Client: The target is an HPt domain-containing protein from Kiloniella: MSNEVGEETIPFLVEQFRTDLRTHLAGVLDAARVHDVQELERESHTLKSVSGTFGALRLQERMRLINEACRRGEHEPAFKLVADVGDIGSLTMKAYQDN

My starting minibinder is: QEEEEIAAAANEDANESDEERARRLAGMTLRQIRRLLRRYVRRIKRYNAQGRPRVARYLLMRAFKTLRVYRRRRAAQ

How does it sit?

Consultant: Structures and binding changes here come from computation, not lab measurement. The binder's third helix lays L37, V41 and K45 along target T9, F12 and L13. From its fourth helix, F64 meets target V14, F17, F54 and Y96, L67 and Y70 touch target I10, and R57 forms a salt bridge with target D20. This start is the current lead.

Client: Are binder changes A63K and L67P tolerated without loss of affinity?

Consultant: No, predicted affinity falls sharply, and no reliable pose emerges. In the lead, A63 touches target L13 and L67 touches I10. Lysine may crowd that greasy contact, while proline tends to break helices.

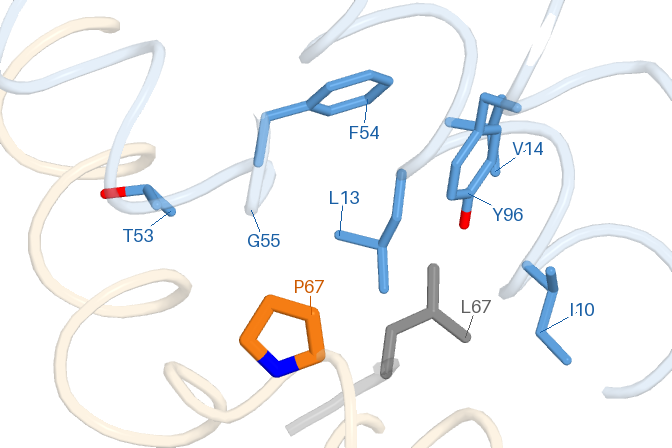
L67P overlaid on the earlier pose near target I10, L13 and F54, with the old side chain gray, the new orange and target residues blue. Each close-up shows one of several predicted models, with close polar atoms joined by dashes; only those that persist from model to model count as bonds in the text.

Client: Do M61I and F64Y leave binding intact?

Consultant: Yes, and they improve predicted binding. M61 touches target F17, D20 and T53, whereas I61 only grazes T53. Y64 leaves V14 and Y96, keeps F17 and F54, and hydrogen-bonds to D20 and the backbone of Q16 and F17. Its hydroxyl plausibly anchors the ring, though the changes aren't tested separately. This becomes the current lead.

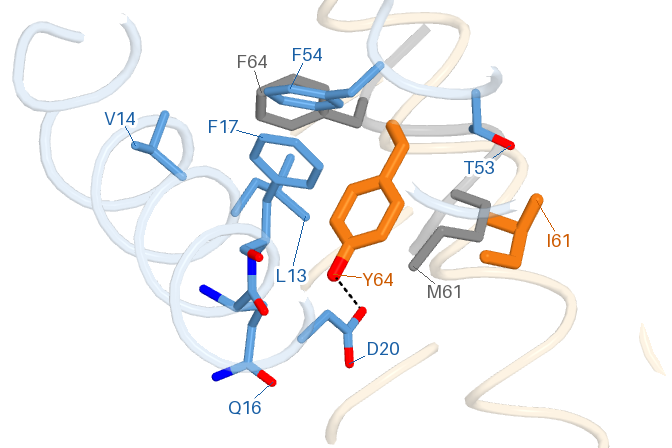
F64Y and M61I with target Q16, F17, D20, T53 and F54.

Client: Say whether A63V with R68M raises binding.

Consultant: It doesn't; predicted binding drops steeply, leaving the pose uncertain. Branched valine may be too bulky against target L13. Methionine's side chain also cannot reproduce the hydrogen bond from R68 to the target's G52 backbone.

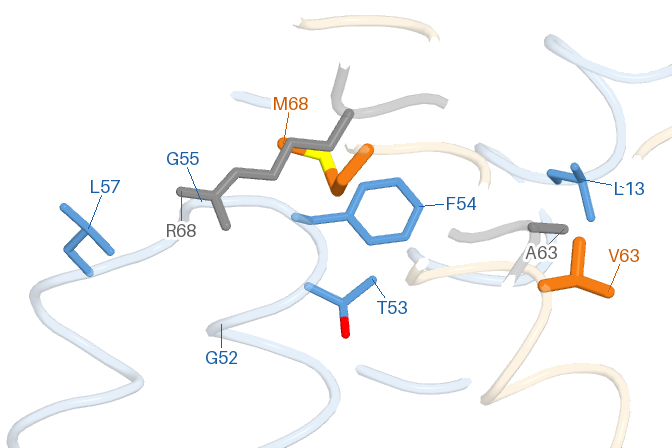
R68M and A63V with target L13, G52, F54 and G55.

Client: Is the design with I6V and R38E better, worse or the same as the current lead?

Consultant: About the same, as predicted. Binder position 6 has no lasting target contact either way. E38 trades arginine's contact with target V5 for G6 and T9, suggesting that charge matters little here. Neither change is kept.

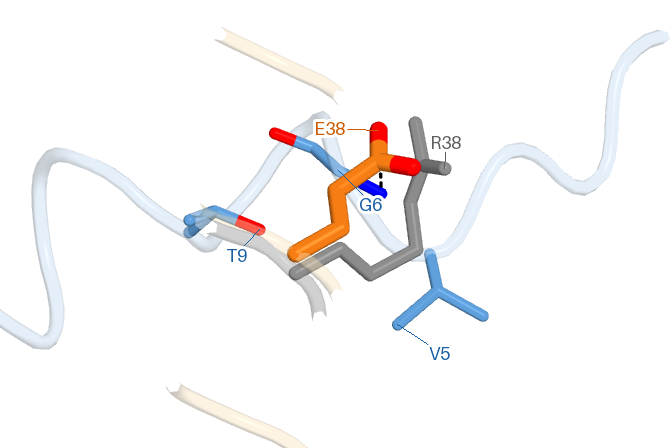
R38E with target V5, G6 and T9.

Client: What would you expect V41N and R71T to do to binding strength?

Consultant: Probably weaken it greatly. Polar N41 keeps target T9 and F12 but loses hydrophobic L13, as does binder A63. Short T71 gives up arginine's contact with target Y96 and its hydrogen bond to the D98 backbone.

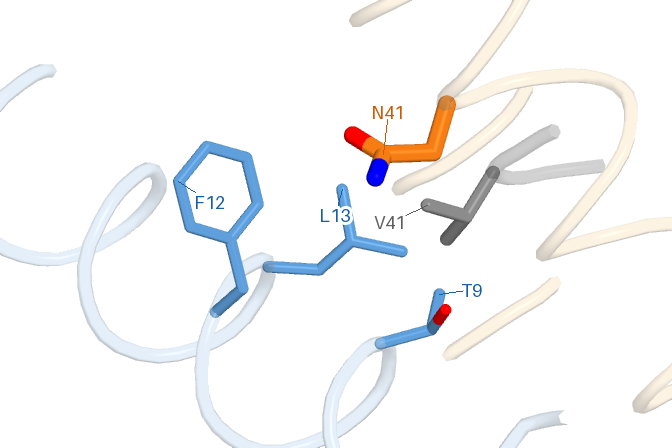
V41N with target T9, F12 and L13.

Client: Are L37V and V41L tolerated?

Consultant: No, much of the predicted affinity is lost, with no dependable pose. Both original residues touch target L13. The replacements remain hydrophobic, so shape may be the issue: one shortens and the other lengthens.

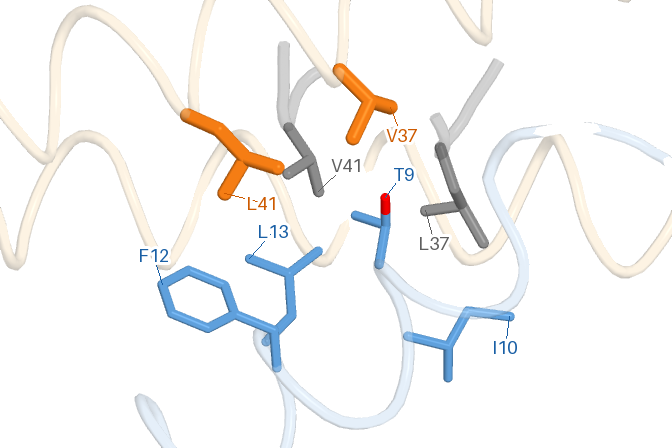
V41L and L37V with target T9, F12 and L13.

Client: Do I6V and Y70F leave binding intact?

Consultant: Yes, and modelled binding improves. Binder V6 still stays off the target, while F70 touches target I10 just as tyrosine does. Dropping the hydroxyl may suit that nonpolar neighbor, but the contacts don't explain the gain or assign credit. Both changes enter the current lead.

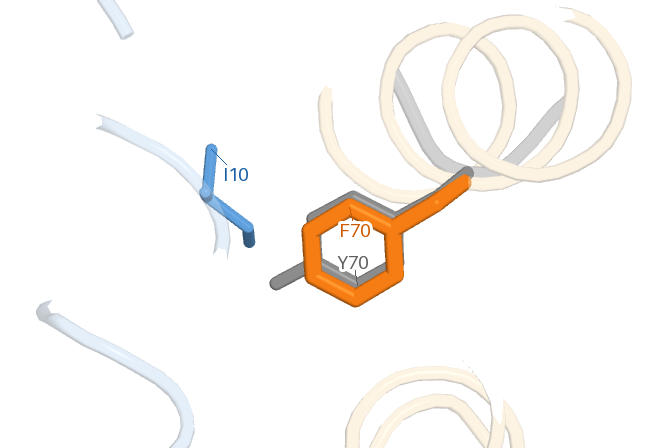
Y70F with target I10.

Client: Say whether R34K with R74K raises binding.

Consultant: It doesn't; it lowers predicted binding. R34 brushes target G6 and E7, and K34 only G6. K74 loses arginine's hydrogen bond to the target's N99 backbone, and binder R71 loses its bond to D98. Positive charge alone apparently doesn't replace arginine's reach and hydrogen bonding.

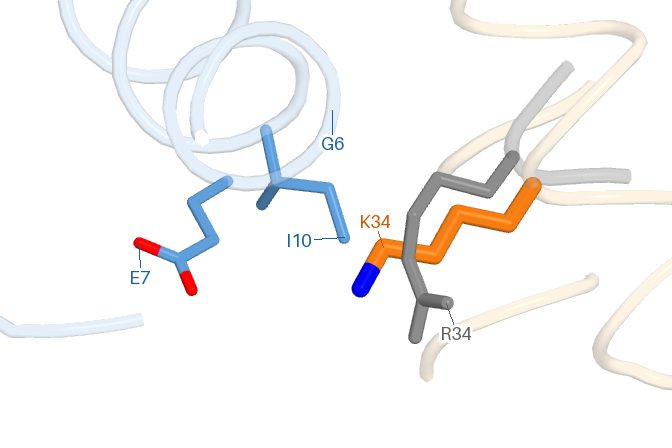
R34K with target G6, E7 and I10.

Client: How does the design with Y64W and R71K compare with the current lead?

Consultant: Far worse, by prediction. W64 meets target V14, F17, F54 and Y96, like the original phenylalanine, without tyrosine's hydrogen bonds. K71 merely grazes target N99, whereas arginine bonds to the D98 and N99 backbone. Either loss could matter.

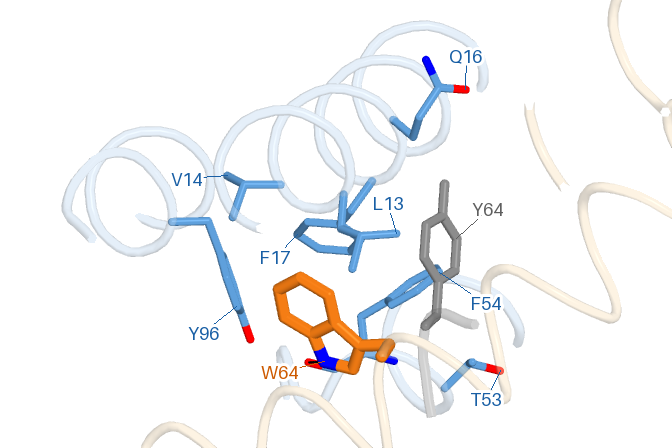
Y64W with target V14, F17, F54 and Y96.

Client: What would you expect from L60I and L67Q?

Consultant: Probably much weaker binding, and the pose is unresolved. In the lead, L60 touches target Q16, and L67 nestles among I10, L13 and F54. Polar glutamine seems ill suited to that hydrophobic patch, though isoleucine's branching at 60 may contribute.

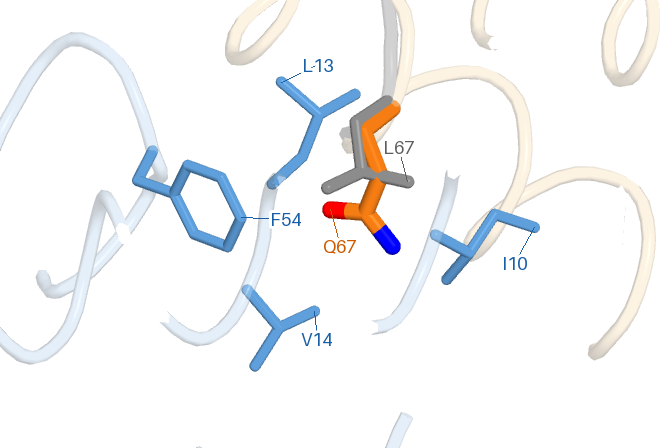
L67Q overlaid on the earlier pose near target I10, L13 and F54.

Client: Are L37Y and R68S tolerated without losing affinity?

Consultant: No, computed affinity drops heavily, without a trustworthy pose. Tyrosine may not fit where L37 meets target L13. Serine is probably too short to replace R68 against target F54 and the G52 backbone.

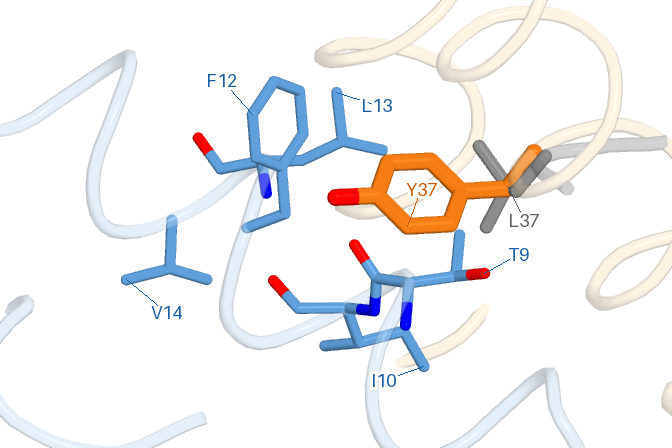
L37Y overlaid on the earlier pose near target T9, I10 and L13.

Client: Do I44K and R74W leave binding intact?

Consultant: No, they badly impair predicted binding. I44 only grazes target L13, and K44 grazes Q16 instead. W74 loses the bond to the N99 backbone, and binder R71 again releases D98. The target's tail seems to favor arginine, though the new charge at 44 could also hurt.

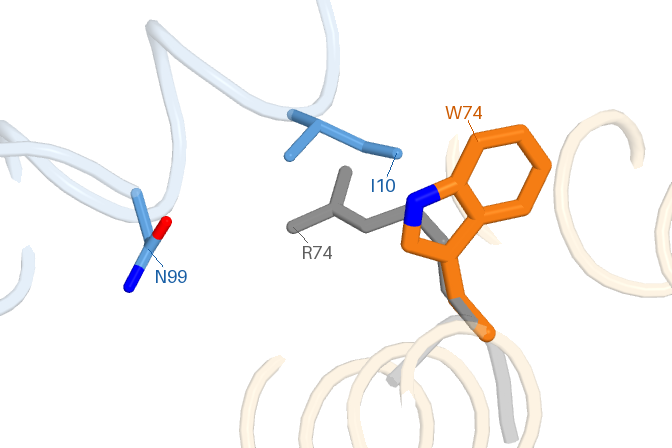
R74W with target I10 and N99.

Client: Say whether V41M with R68L raises binding.

Consultant: It doesn't; predicted binding is far lower. M41 keeps target T9 and F12 but exchanges L13 for E8. L68 loses G52 and F54 and just brushes T53. Binder R57 and Y64 also lose their bonds to target D20, suggesting a wider disturbance.

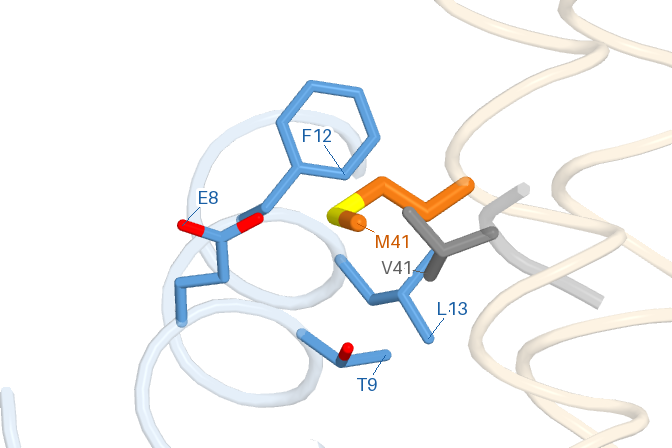
V41M with target E8, T9, F12 and L13.

Client: Is the design with K65W and L67Y better, worse or the same?

Consultant: Much worse, in the prediction. W65 has less contact with target T53 than lysine has. Y67 keeps I10 but loses L13 and F54, and binder R71 loses its backbone bonds. The ring may be too large for leucine's niche.

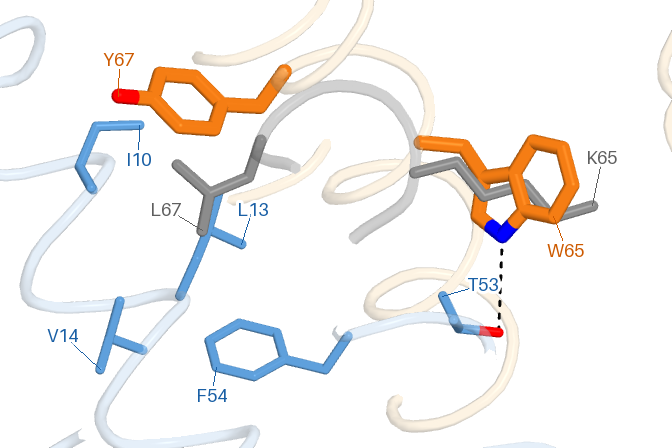
L67Y and K65W with target I10, L13, T53 and F54.

Client: What should L37Q and R68E do to binding strength?

Consultant: Probably weaken it severely; no convincing pose appears. Glutamine puts a polar group where leucine meets target L13. Glutamate reverses the charge at 68 and cannot donate arginine's hydrogen bond to target G52.

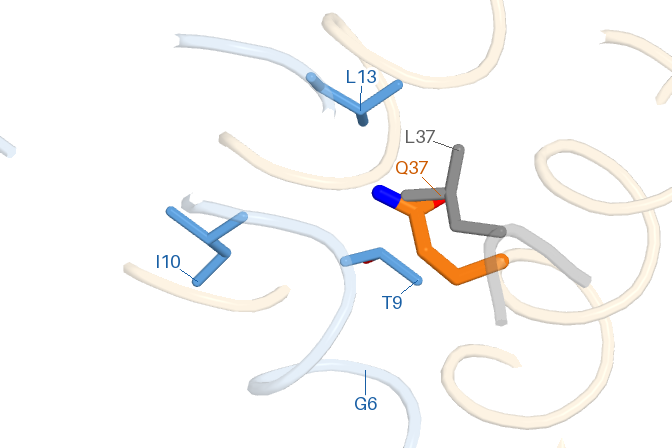
L37Q with target T9, I10 and L13.

Client: Are R34F and L60Y tolerated?

Consultant: No, predicted affinity suffers greatly. F34 gains contact with target G6, T9 and I10. Y60 extends beyond Q16 to F17 and F54 and hydrogen-bonds to D20. However, binder L37 loses L13 and Y64 loses Q16, so the new rings may displace more useful contacts.

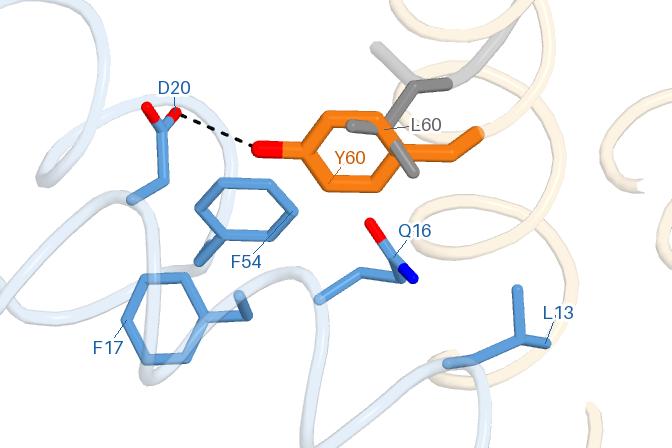
L60Y with target Q16, F17, D20 and F54.

Client: Do L37Q and L67I leave binding intact?

Consultant: No, modelled binding is greatly impaired and the pose is in doubt. Both leucines touch target L13 in the lead. Glutamine adds polarity there, while isoleucine branches nearer the backbone and may fit differently.

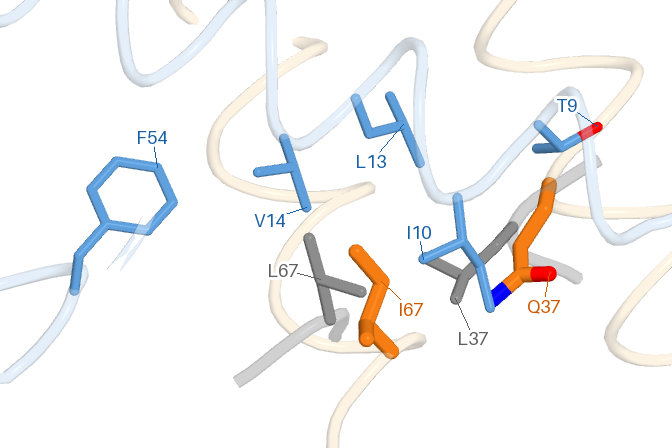
L67I and L37Q with target I10, L13 and F54.

Client: Say whether L67I with R71Q raises binding.

Consultant: It doesn't; predicted binding falls a long way, with no settled pose. Besides the altered shape at 67, shorter, neutral glutamine may miss the target's D98 and N99 backbone that R71 reaches.

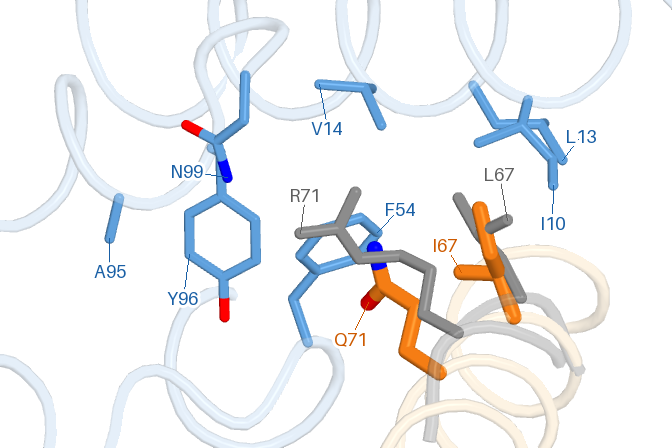
L67I and R71Q with target I10, F54, Y96 and N99.

Client: How does the design with Y64K and L67I compare?

Consultant: Far worse, as computed, and it lacks a credible pose. Lysine removes the ring lying against target F17 and F54. Isoleucine at 67 recurs in poor designs, but always alongside another change, so its own effect remains uncertain.

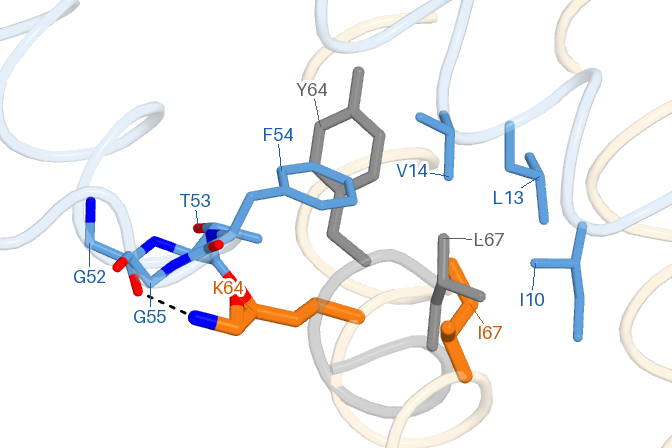
Y64K and L67I with target I10, L13, T53 and F54.

Client: Which design is best overall?

Consultant: The current lead, carrying I6V, M61I, F64Y and Y70F. It has a confidently modelled interface and is predicted to bind far better than the start.

Its sequence is: QEEEEVAAAANEDANESDEERARRLAGMTLRQIRRLLRRYVRRIKRYNAQGRPRVARYLLIRAYKTLRVFRRRRAAQ

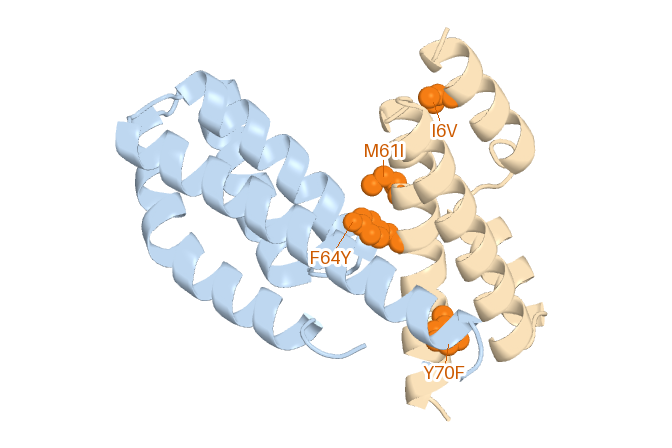
The final complex, with the target pale blue, the binder pale orange and changed side chains as orange spheres.

Client: What does this target want from a binder?

Consultant: The predictions favor a closely fitted hydrophobic center: binder L37, V41, small A63 and L67 around target L13, with L67 also reaching I10 and F54, and F70 beside I10. At binder 64 they favor tyrosine, whose ring meets target F17 and F54 while it hydrogen-bonds to D20 and nearby backbone. Binder L60 covers target Q16, and K45 and K65 rest against F12 and T53.

Around that center they favor arginines: binder R57 pairing with target D20, and R68, R71 and R74 reaching the backbone at G52, D98 and N99. Binder positions 6 and 38 look more permissive.

Since changes come in pairs, these preferences are inferences. Still, the predictions argue against polar residues, proline or extra bulk among the central aliphatic side chains, against replacing those arginines, and against assuming that a similar hydrophobic residue will fit equally well.